# Designing a nanobody against a Microbacterium peptidase

The target is the peptidase S9 prolyl oligopeptidase catalytic domain-containing protein from Microbacterium sp. 18062, possibly just one domain of it.

Target sequence: MHERLSQNIADGIVAAPLFLGQGIDDEVIPITMQRALDAKLCASGRTVETHEYPGRSHMGVIAQDSPLIDDLFAWADAVAAGAAPGNCGS

Starting nanobody, numbered sequentially like the target: EVQLVESGGGLVQPGGSLRLSCAASGVTYSDHAMGWFRQAPGKGREFVATHANIYGIYRTNYADSVKGRFTISRDNAGNSVYLQMNSLRAEDTAVYYCLFVPLFGFIISPGDLYWGQGTQVTVSS

The two are predicted to dock like this:
């Protein structure tokens, strides 16, 4: 019954939100592995914001024209403001 | 552990310039994104600029409100970023916060976010 301290400044248990970003064409880590991980995290009740980037390889997801960094900074700002952004079931 | 020190804030007249610095220490890896957010009194925090360094390739992005006036850059060692702020306006008055995010995996948690304590910029006659 000690959940009143855990929402935004937790001491490291499962409640923290996560950001996942991966290229759909990743040749090092297959997209099916990320999708399986996302499904497991979401089923366990985690708050997860997942982004898949069409046409992006393992390195292409961090290329100059990839939206990954912008998506990450928007997520970081939301977390700093006390939000728990997530898109499980989307 | 990464620690950030912002500096360079101060009081400046409209139309003037300031250069903010954010020095990161404890960095043991080369791939990261750094950037600036700002928060005016009574307002929400807003994005200003990013600089990502990945395999020696730089990329930058800016909020529309600062494009053409602000320039983000980094030092040769890659552990500090600078925000050159020109043509300053009263609405640029805010506390400016530096953010550092290591880019070594595709899962990021809040514990991977390193924020500075902020530096005050005041644009006033």
């Amino acid at each position: 019954m000690h959940e009143r301290l855990s929402q935004n400044i937790a001491d490291g248990i499962v409640a923290a939100p996560l950001f996942l970003g991966q290229g759909i064409d990743d040749e090092v880590i297959p997209i099916t592995m990320q999708r399986a991980l996302d499904a497991k995290l979401c089923a366990s009740g985690r708050t997860v914001e997942t982004h898949e980037y069409p046409g992006r390889s393992h390195m292409g997801v961090i290329a100059q024209d990839s939206p990954l960094i912008d998506d990450l900074f928007a997520w970081a700002d939301a977390v700093a403001a006390g939000a728990a952004p997530g898109n499980c079931g989307s | 552990e990464v620690q950030l020190v912002e500096s360079g804030g101060g009081l400046v007249q409209p139309g003037g310039s300031l250069r903010l610095s954010c020095a990161a220490s404890g960095v043991t890896y080369s791939d990261h994104a750094m950037g600036w957010f700002r928060q005016a009194p009574g307002k929400g925090r807003e994005f200003v600029a990013t600089h990502a360094n990945i395999y020696g390739i730089y990329r930058t992005n800016y909020a529309d409100s600062v494009k053409g006036r602000f320039t983000i850059s980094r030092d040769n060692a890659g552990n500090s970023v600078y925000l050159q702020m020109n043509s300053l306006r009263a609405e640029d008055t805010a506390v400016y916060y530096c953010l550092f995010v290591p880019l070594f995996g595709f899962i990021i948690s809040p514990g991977d976010l390193y924020w500075g304590q902020g530096t005050q910029v005041t644009v006033s006659s």

Every structure and every effect on binding described here is computed, not measured.

## What do M34F and Y55V do?

The nanobody's M34 grazes target F73, while its Y55 rests against target M59. Predicted affinity is much lower than for the starting design, our initial reference, and no reliable pose emerges. Valine may be too short to reach M59, or phenylalanine may crowd the nanobody's core.

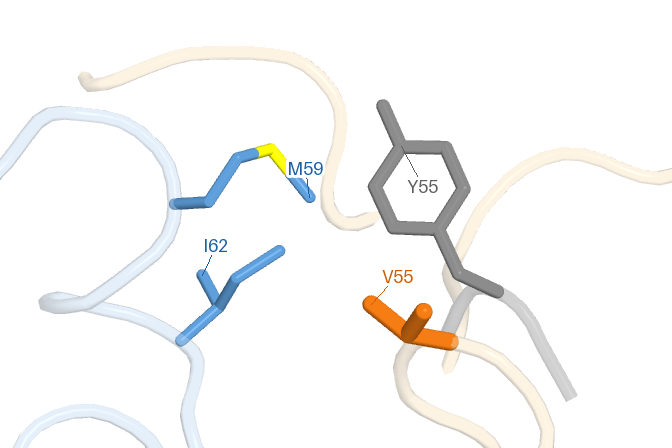
Y55V near target M59 and I62, with the old side chain in gray, the new in orange and target residues in blue. Throughout, dashed lines are the polar contacts of just the one model drawn; the discussion ignores those that don't recur across predictions.

## How do M34I, L103F, I107F and L113V fare?

Binder M34 and L103 only brush the target, whereas I107 meets target L20 and L37, and L113 meets W75, A76 and V79. The set is predicted to be very harmful, leaving the pose uncertain. Reshaping so many hydrophobic side chains may spoil the fit.

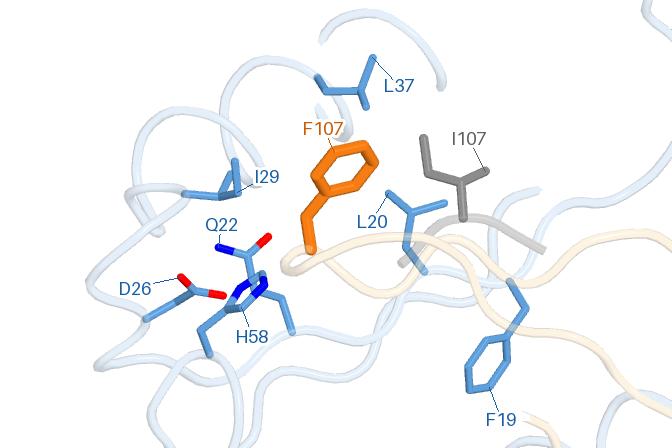
I107F near target L20 and L37, overlaid on the reference pose.

## What about T50A with V101W?

Binder T50 lies against target I69 and F73, and V101 against L72. Predicted affinity falls sharply, with no dependable pose. Alanine could leave a gap, or tryptophan could be too bulky.

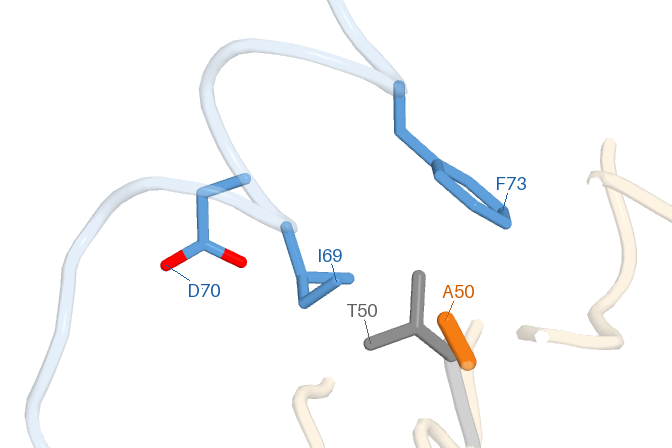
T50A near target I69 and F73, overlaid on the reference pose.

## What comes of G35T, T50S, Y55R and F106Y?

Binder G35 skims target F73, T50 touches I69 and F73, and Y55 touches M59. F106 contacts target I29 and Q34 and forms a backbone hydrogen bond with G21. This variant is predicted to be very harmful and has no convincing pose. Added polarity at hydrophobic contacts is one possible cause.

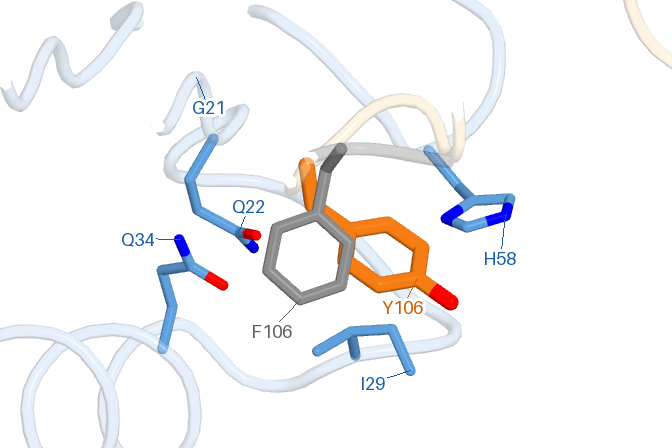
F106Y near target G21, I29 and Q34.

## What happens with Y55H, L103A, F106L and I107L?

The old side chains meet target M59 (Y55), I29 and Q34 (F106), and L20 and L37 (I107), while L103 grazes I69 and L72. Together, the mutations are predicted to be harmless, and the reference stays.

Binder H55 retains target M59, L106 keeps only I29, and L107 reaches L18, L20 and L41. A103 has no stable contact. New hydrophobic contacts may offset the losses, which include the G21 hydrogen bond.

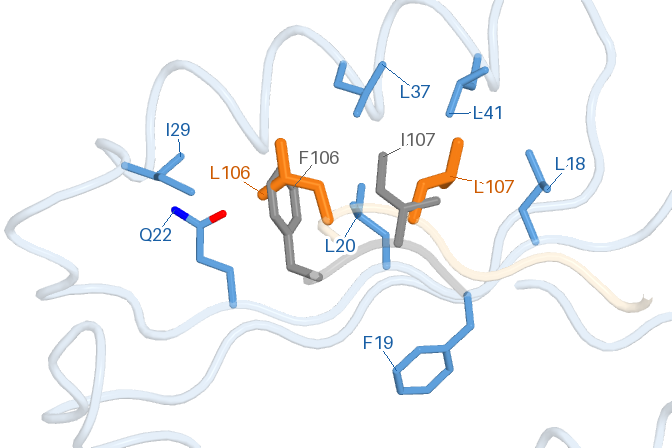
F106L and I107L near target L18, L20, I29 and L41.

## Do Y58N and S109N matter?

Binder Y58 has no lasting target contact, and S109 just brushes target P17, L18 and W75. Predicted affinity is far lower, and the pose is unresolved. Such faint contacts don't explain the drop.

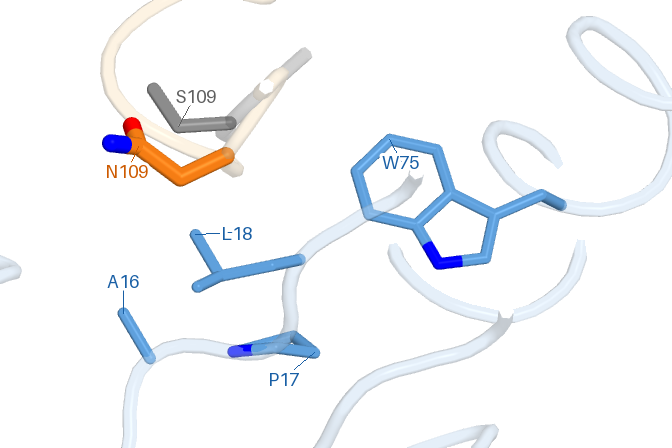
S109N near target P17, L18 and W75.

## How does R59K combine with I107L?

Binder R59 hydrogen-bonds to the backbone of target I62 and lies along I62, A63 and Q64, while I107 touches L20 and L37. Predicted affinity is about the same, so neither mutation is kept.

Binder K59 bonds to the target's Q64 backbone instead, and L107 touches L18 and L20. Both substitutions preserve the original chemistry, which probably makes them easy to accommodate.

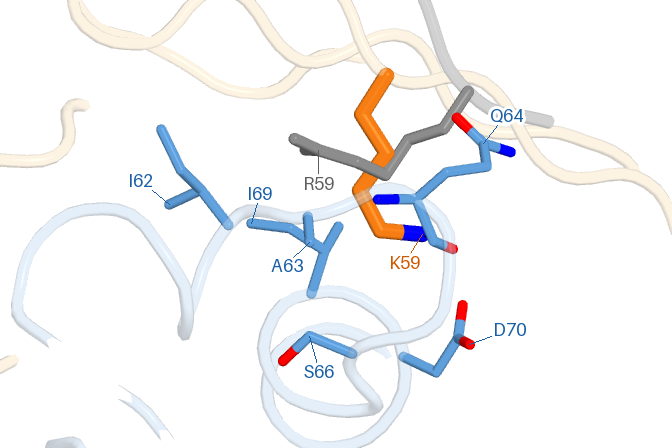
R59K near target I62, A63 and Q64.

## What is the effect of Y58H and I107M?

Binder Y58 makes no consistent contact, while I107 sits against target L20 and L37. The pair is predicted to be helpful and becomes the reference.

Binder H58 grazes target Q64, and M107 retains L20. Neighboring F106 trades target I29 for I62 and L68. Flexible methionine may let the CDR3 loop settle differently, though the two mutations' contributions can't be separated.

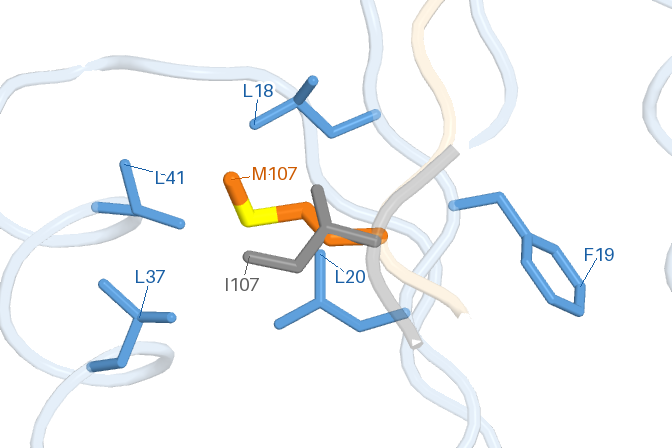
I107M near target L18, L20 and L37.

## What does H32Y do on its own?

Binder H32, in CDR1, has no steady partner on the target. Predicted affinity is higher, and the mutation is carried forward. Tyrosine has no such partner either, and binder F106 loses target V61, so contacts don't account for the gain. An effect on loop shape is possible.

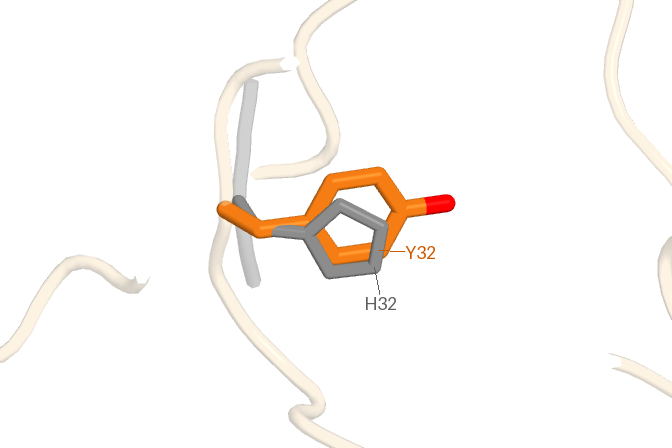
H32Y, with no target residue close enough to draw.

## Does I108V change anything?

Binder I108 forms a backbone hydrogen bond with target F19 and nestles against F19, L72 and W75. The mutation is predicted to be harmless but is not adopted. Valine preserves all these interactions, suggesting that isoleucine's extra carbon is dispensable.

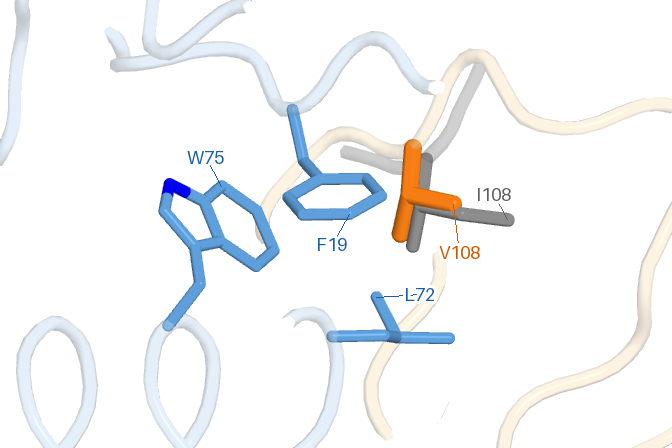
I108V near target F19, L72 and W75.

## What if N53Y, I57R and P102A join I108V?

Binder N53 and P102 lack stable target contacts, I57 touches target M59 and I62, and I108 meets F19, L72 and W75. Predicted affinity is higher, and all four enter the reference.

Each position keeps its contact pattern, with R57 presumably using the hydrocarbon part of its side chain. Binder Y55 loses a hydrogen bond to target H58, and A33 loses I69. Since I108V alone is neutral, the gain probably involves the other mutations, but the contacts don't reveal how.

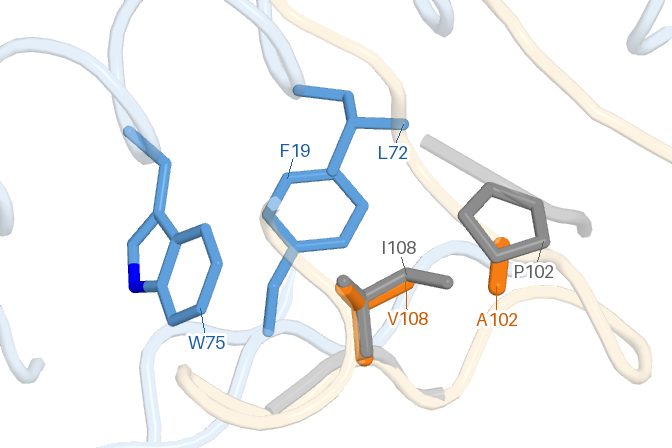
I108V and P102A, with target F19, L72 and W75.

## How does H58D play out?

The nanobody's H58 now has no persistent target contact. Predicted affinity holds level, and the reference stands. Aspartate also stays clear of the target, which may be why its charge is tolerated. Binder Y55 regains its hydrogen bond to the target's own H58.

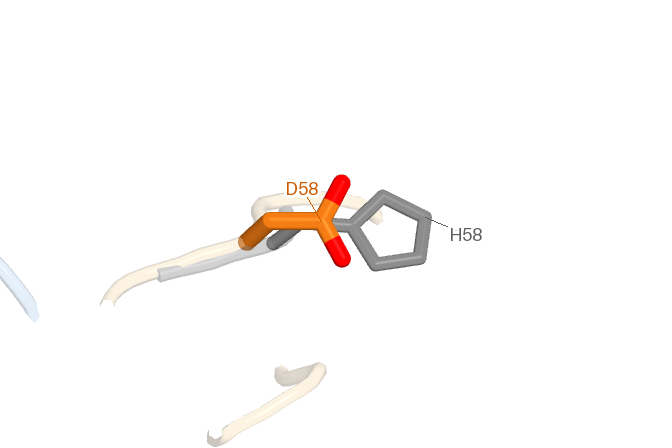
H58D, with no target residue close enough to draw.

## What follows from F104D?

Binder F104 is in CDR3 but does not steadily touch the target. The swap is predicted to be harmless and is not retained. Aspartate makes no stable contact either, so this position probably faces solvent.

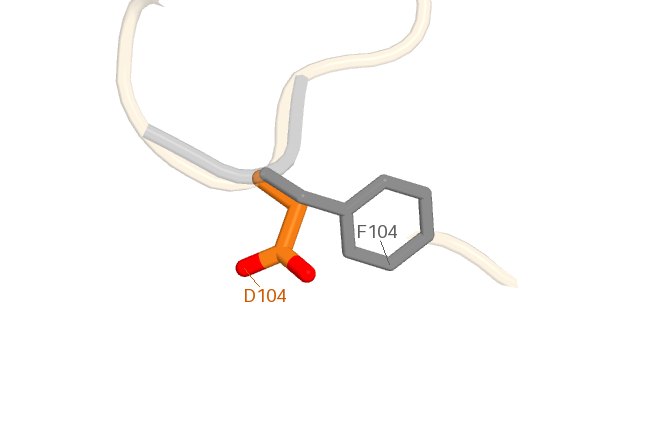
F104D, with no target residue close enough to draw.

## And G111S?

Binder G111, also in CDR3, has no regular target partner. Predicted affinity is essentially unchanged, as is the reference. Serine gains no contact, and the loop apparently has room for it.

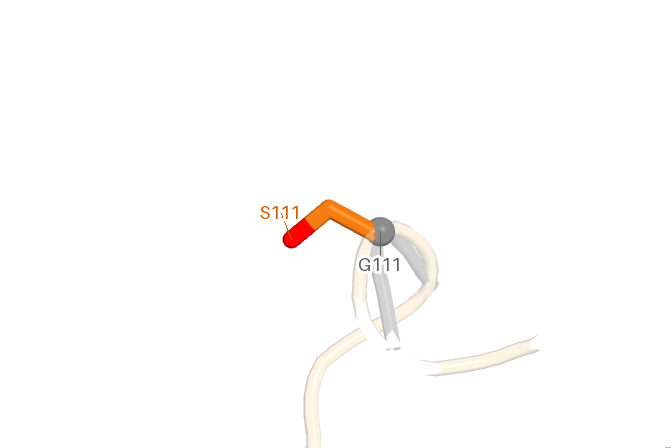
G111S, with no target residue close enough to draw.

## Where do G35F, I54V, R59Y and L113K lead?

Binder G35 skims target F73, I54 touches I62 and I69, and L113 touches W75 and A76. R59 bonds to the target's I62 backbone and contacts Q64 and I69. The combination is predicted to be very harmful, with no trustworthy pose. Crowding at position 35, a lost hydrogen bond or lysine's charge on a hydrophobic patch could each contribute.

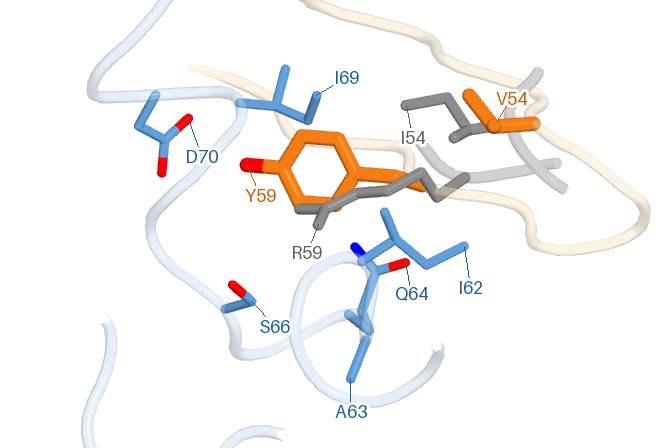
R59Y and I54V near target I62, Q64 and I69, overlaid on the reference pose.

## How do T50Y, R57S, M107I and L113F work together?

Binder T50 contacts target I69 and F73, R57 contacts M59 and I62, M107 contacts L20, and L113 contacts W75 and A76. Predicted affinity is much lower.

Binder Y50 adds a hydrogen bond to target D70 and I107 adds L37, but S57 merely grazes Q64, and F113 exchanges W75 for F73. The framework gains contacts around target A76, D77 and A80, while binder Y55, T60 and F106 each lose one. The larger rings may tilt the nanobody out of its fit.

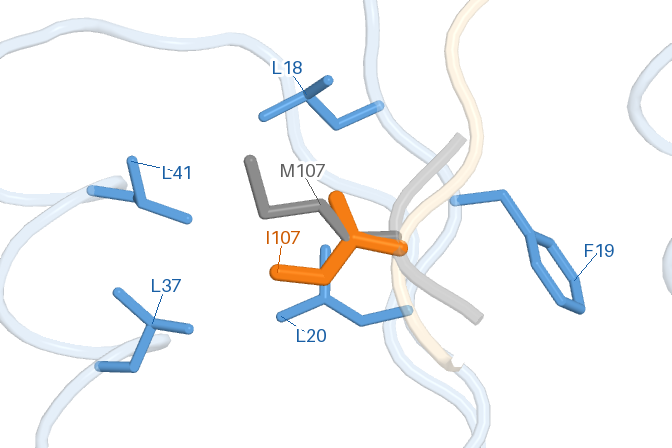
M107I near target L20 and L37.

## What do G35F, R57D, R59H and F106L bring?

Binder G35 borders target F73, and R57 touches M59 and I62. R59 and F106 bond to the backbones of target I62 and G21 respectively, with F106 also touching I62 and L68. Predicted affinity drops steeply, and no clear pose remains. F106L was tolerated in an earlier setting, so suspicion leans toward the bulk at 35 or the loss of both arginines.

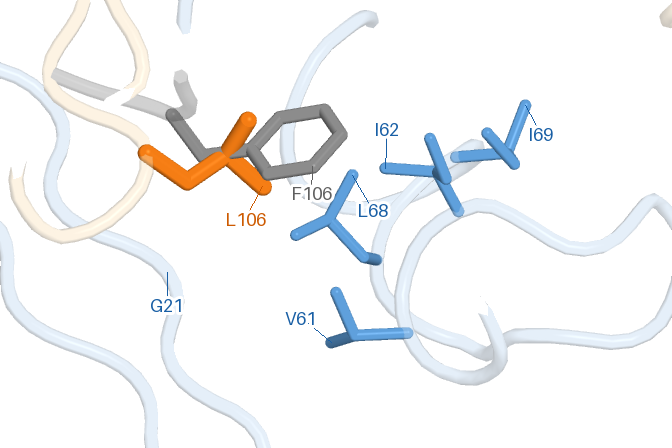
F106L near target G21, I62 and L68.

## What about T50M, R59L, F106T and V108I?

Binder T50 meets target I69 and F73, R59 bonds to I62, F106 lies against G21, I62 and L68, and V108 against F19, L72 and W75. The set is predicted to be harmful, and the reference stays.

Binder M50 and I108 preserve their positions' contacts. L59 touches target I62 without the hydrogen bond. T106 keeps the G21 bond and adds one to Q34 but gives up I62 and L68. The losses at 59 and 106 plausibly outweigh that addition.

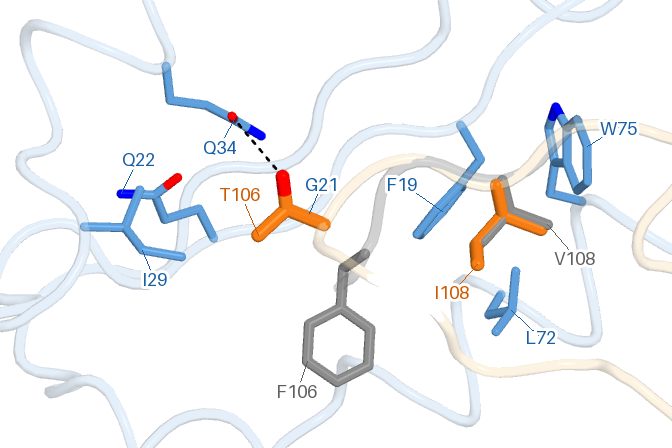
F106T and V108I near target F19, G21, Q34, L72 and W75.

## What does V108L do?

Binder V108 bonds to the backbone of target F19 and fits against F19, L72 and W75. Predicted affinity is far lower. Leucine keeps those interactions, although binder R57 loses target I62, so contacts explain little. Valine and isoleucine both branch at the beta carbon, which may favor the extended backbone that pairs with the target's strand.

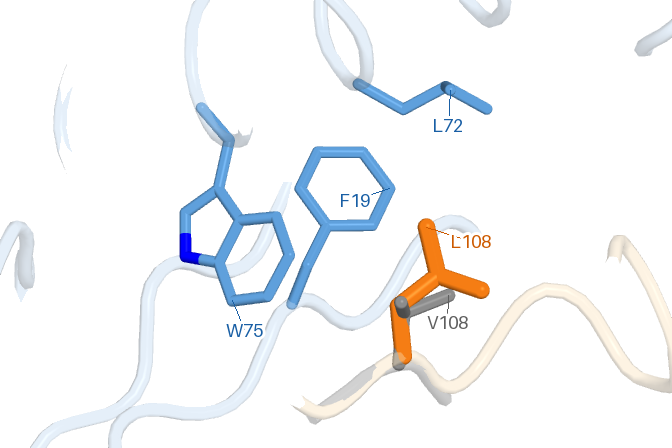
V108L near target F19, L72 and W75.

## The resulting design

The best design carries H32Y, N53Y, I57R, Y58H, P102A, I107M and I108V. Its predicted affinity is far higher than the starting nanobody's, and its interface is modelled with confidence.

Final sequence: EVQLVESGGGLVQPGGSLRLSCAASGVTYSDYAMGWFRQAPGKGREFVATHAYIYGRHRTNYADSVKGRFTISRDNAGNSVYLQMNSLRAEDTAVYYCLFVALFGFMVSPGDLYWGQGTQVTVSS

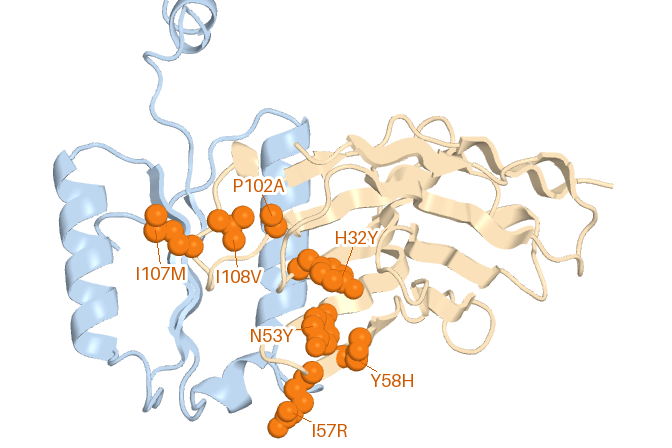
The final complex, with the target in pale blue, the nanobody in pale orange and the changed side chains as orange spheres.

## What this target wants from a binder

The predictions favor a CDR3 that pairs with the target's strand, binder 106 bonding to G21 and 108 to F19. They prefer a hydrophobic residue such as phenylalanine at 106, methionine or a similar aliphatic residue at 107, and valine or isoleucine at 108.

The modelled interface also covers the target helix from I69 to A80, using hydrophobic binder residues A33, F37, F47, L99, L113 and W115, along with compact T50. Binder R45 forms a salt bridge with target D77, and N61 hydrogen-bonds to D70. Around target M59 to Q64, the predictions favor isoleucine at binder 54, a ring at 55, a long side chain at 57, and arginine or lysine at 59 to reach the backbone. Tyrosine at 32 is favored despite making no steady contact.

The clearest thing to avoid is leucine at 108. Variants that alter binder M34, G35, T50 or L113 also have consistently lower predicted affinity, though each carries several mutations, so the blame at any one position is uncertain.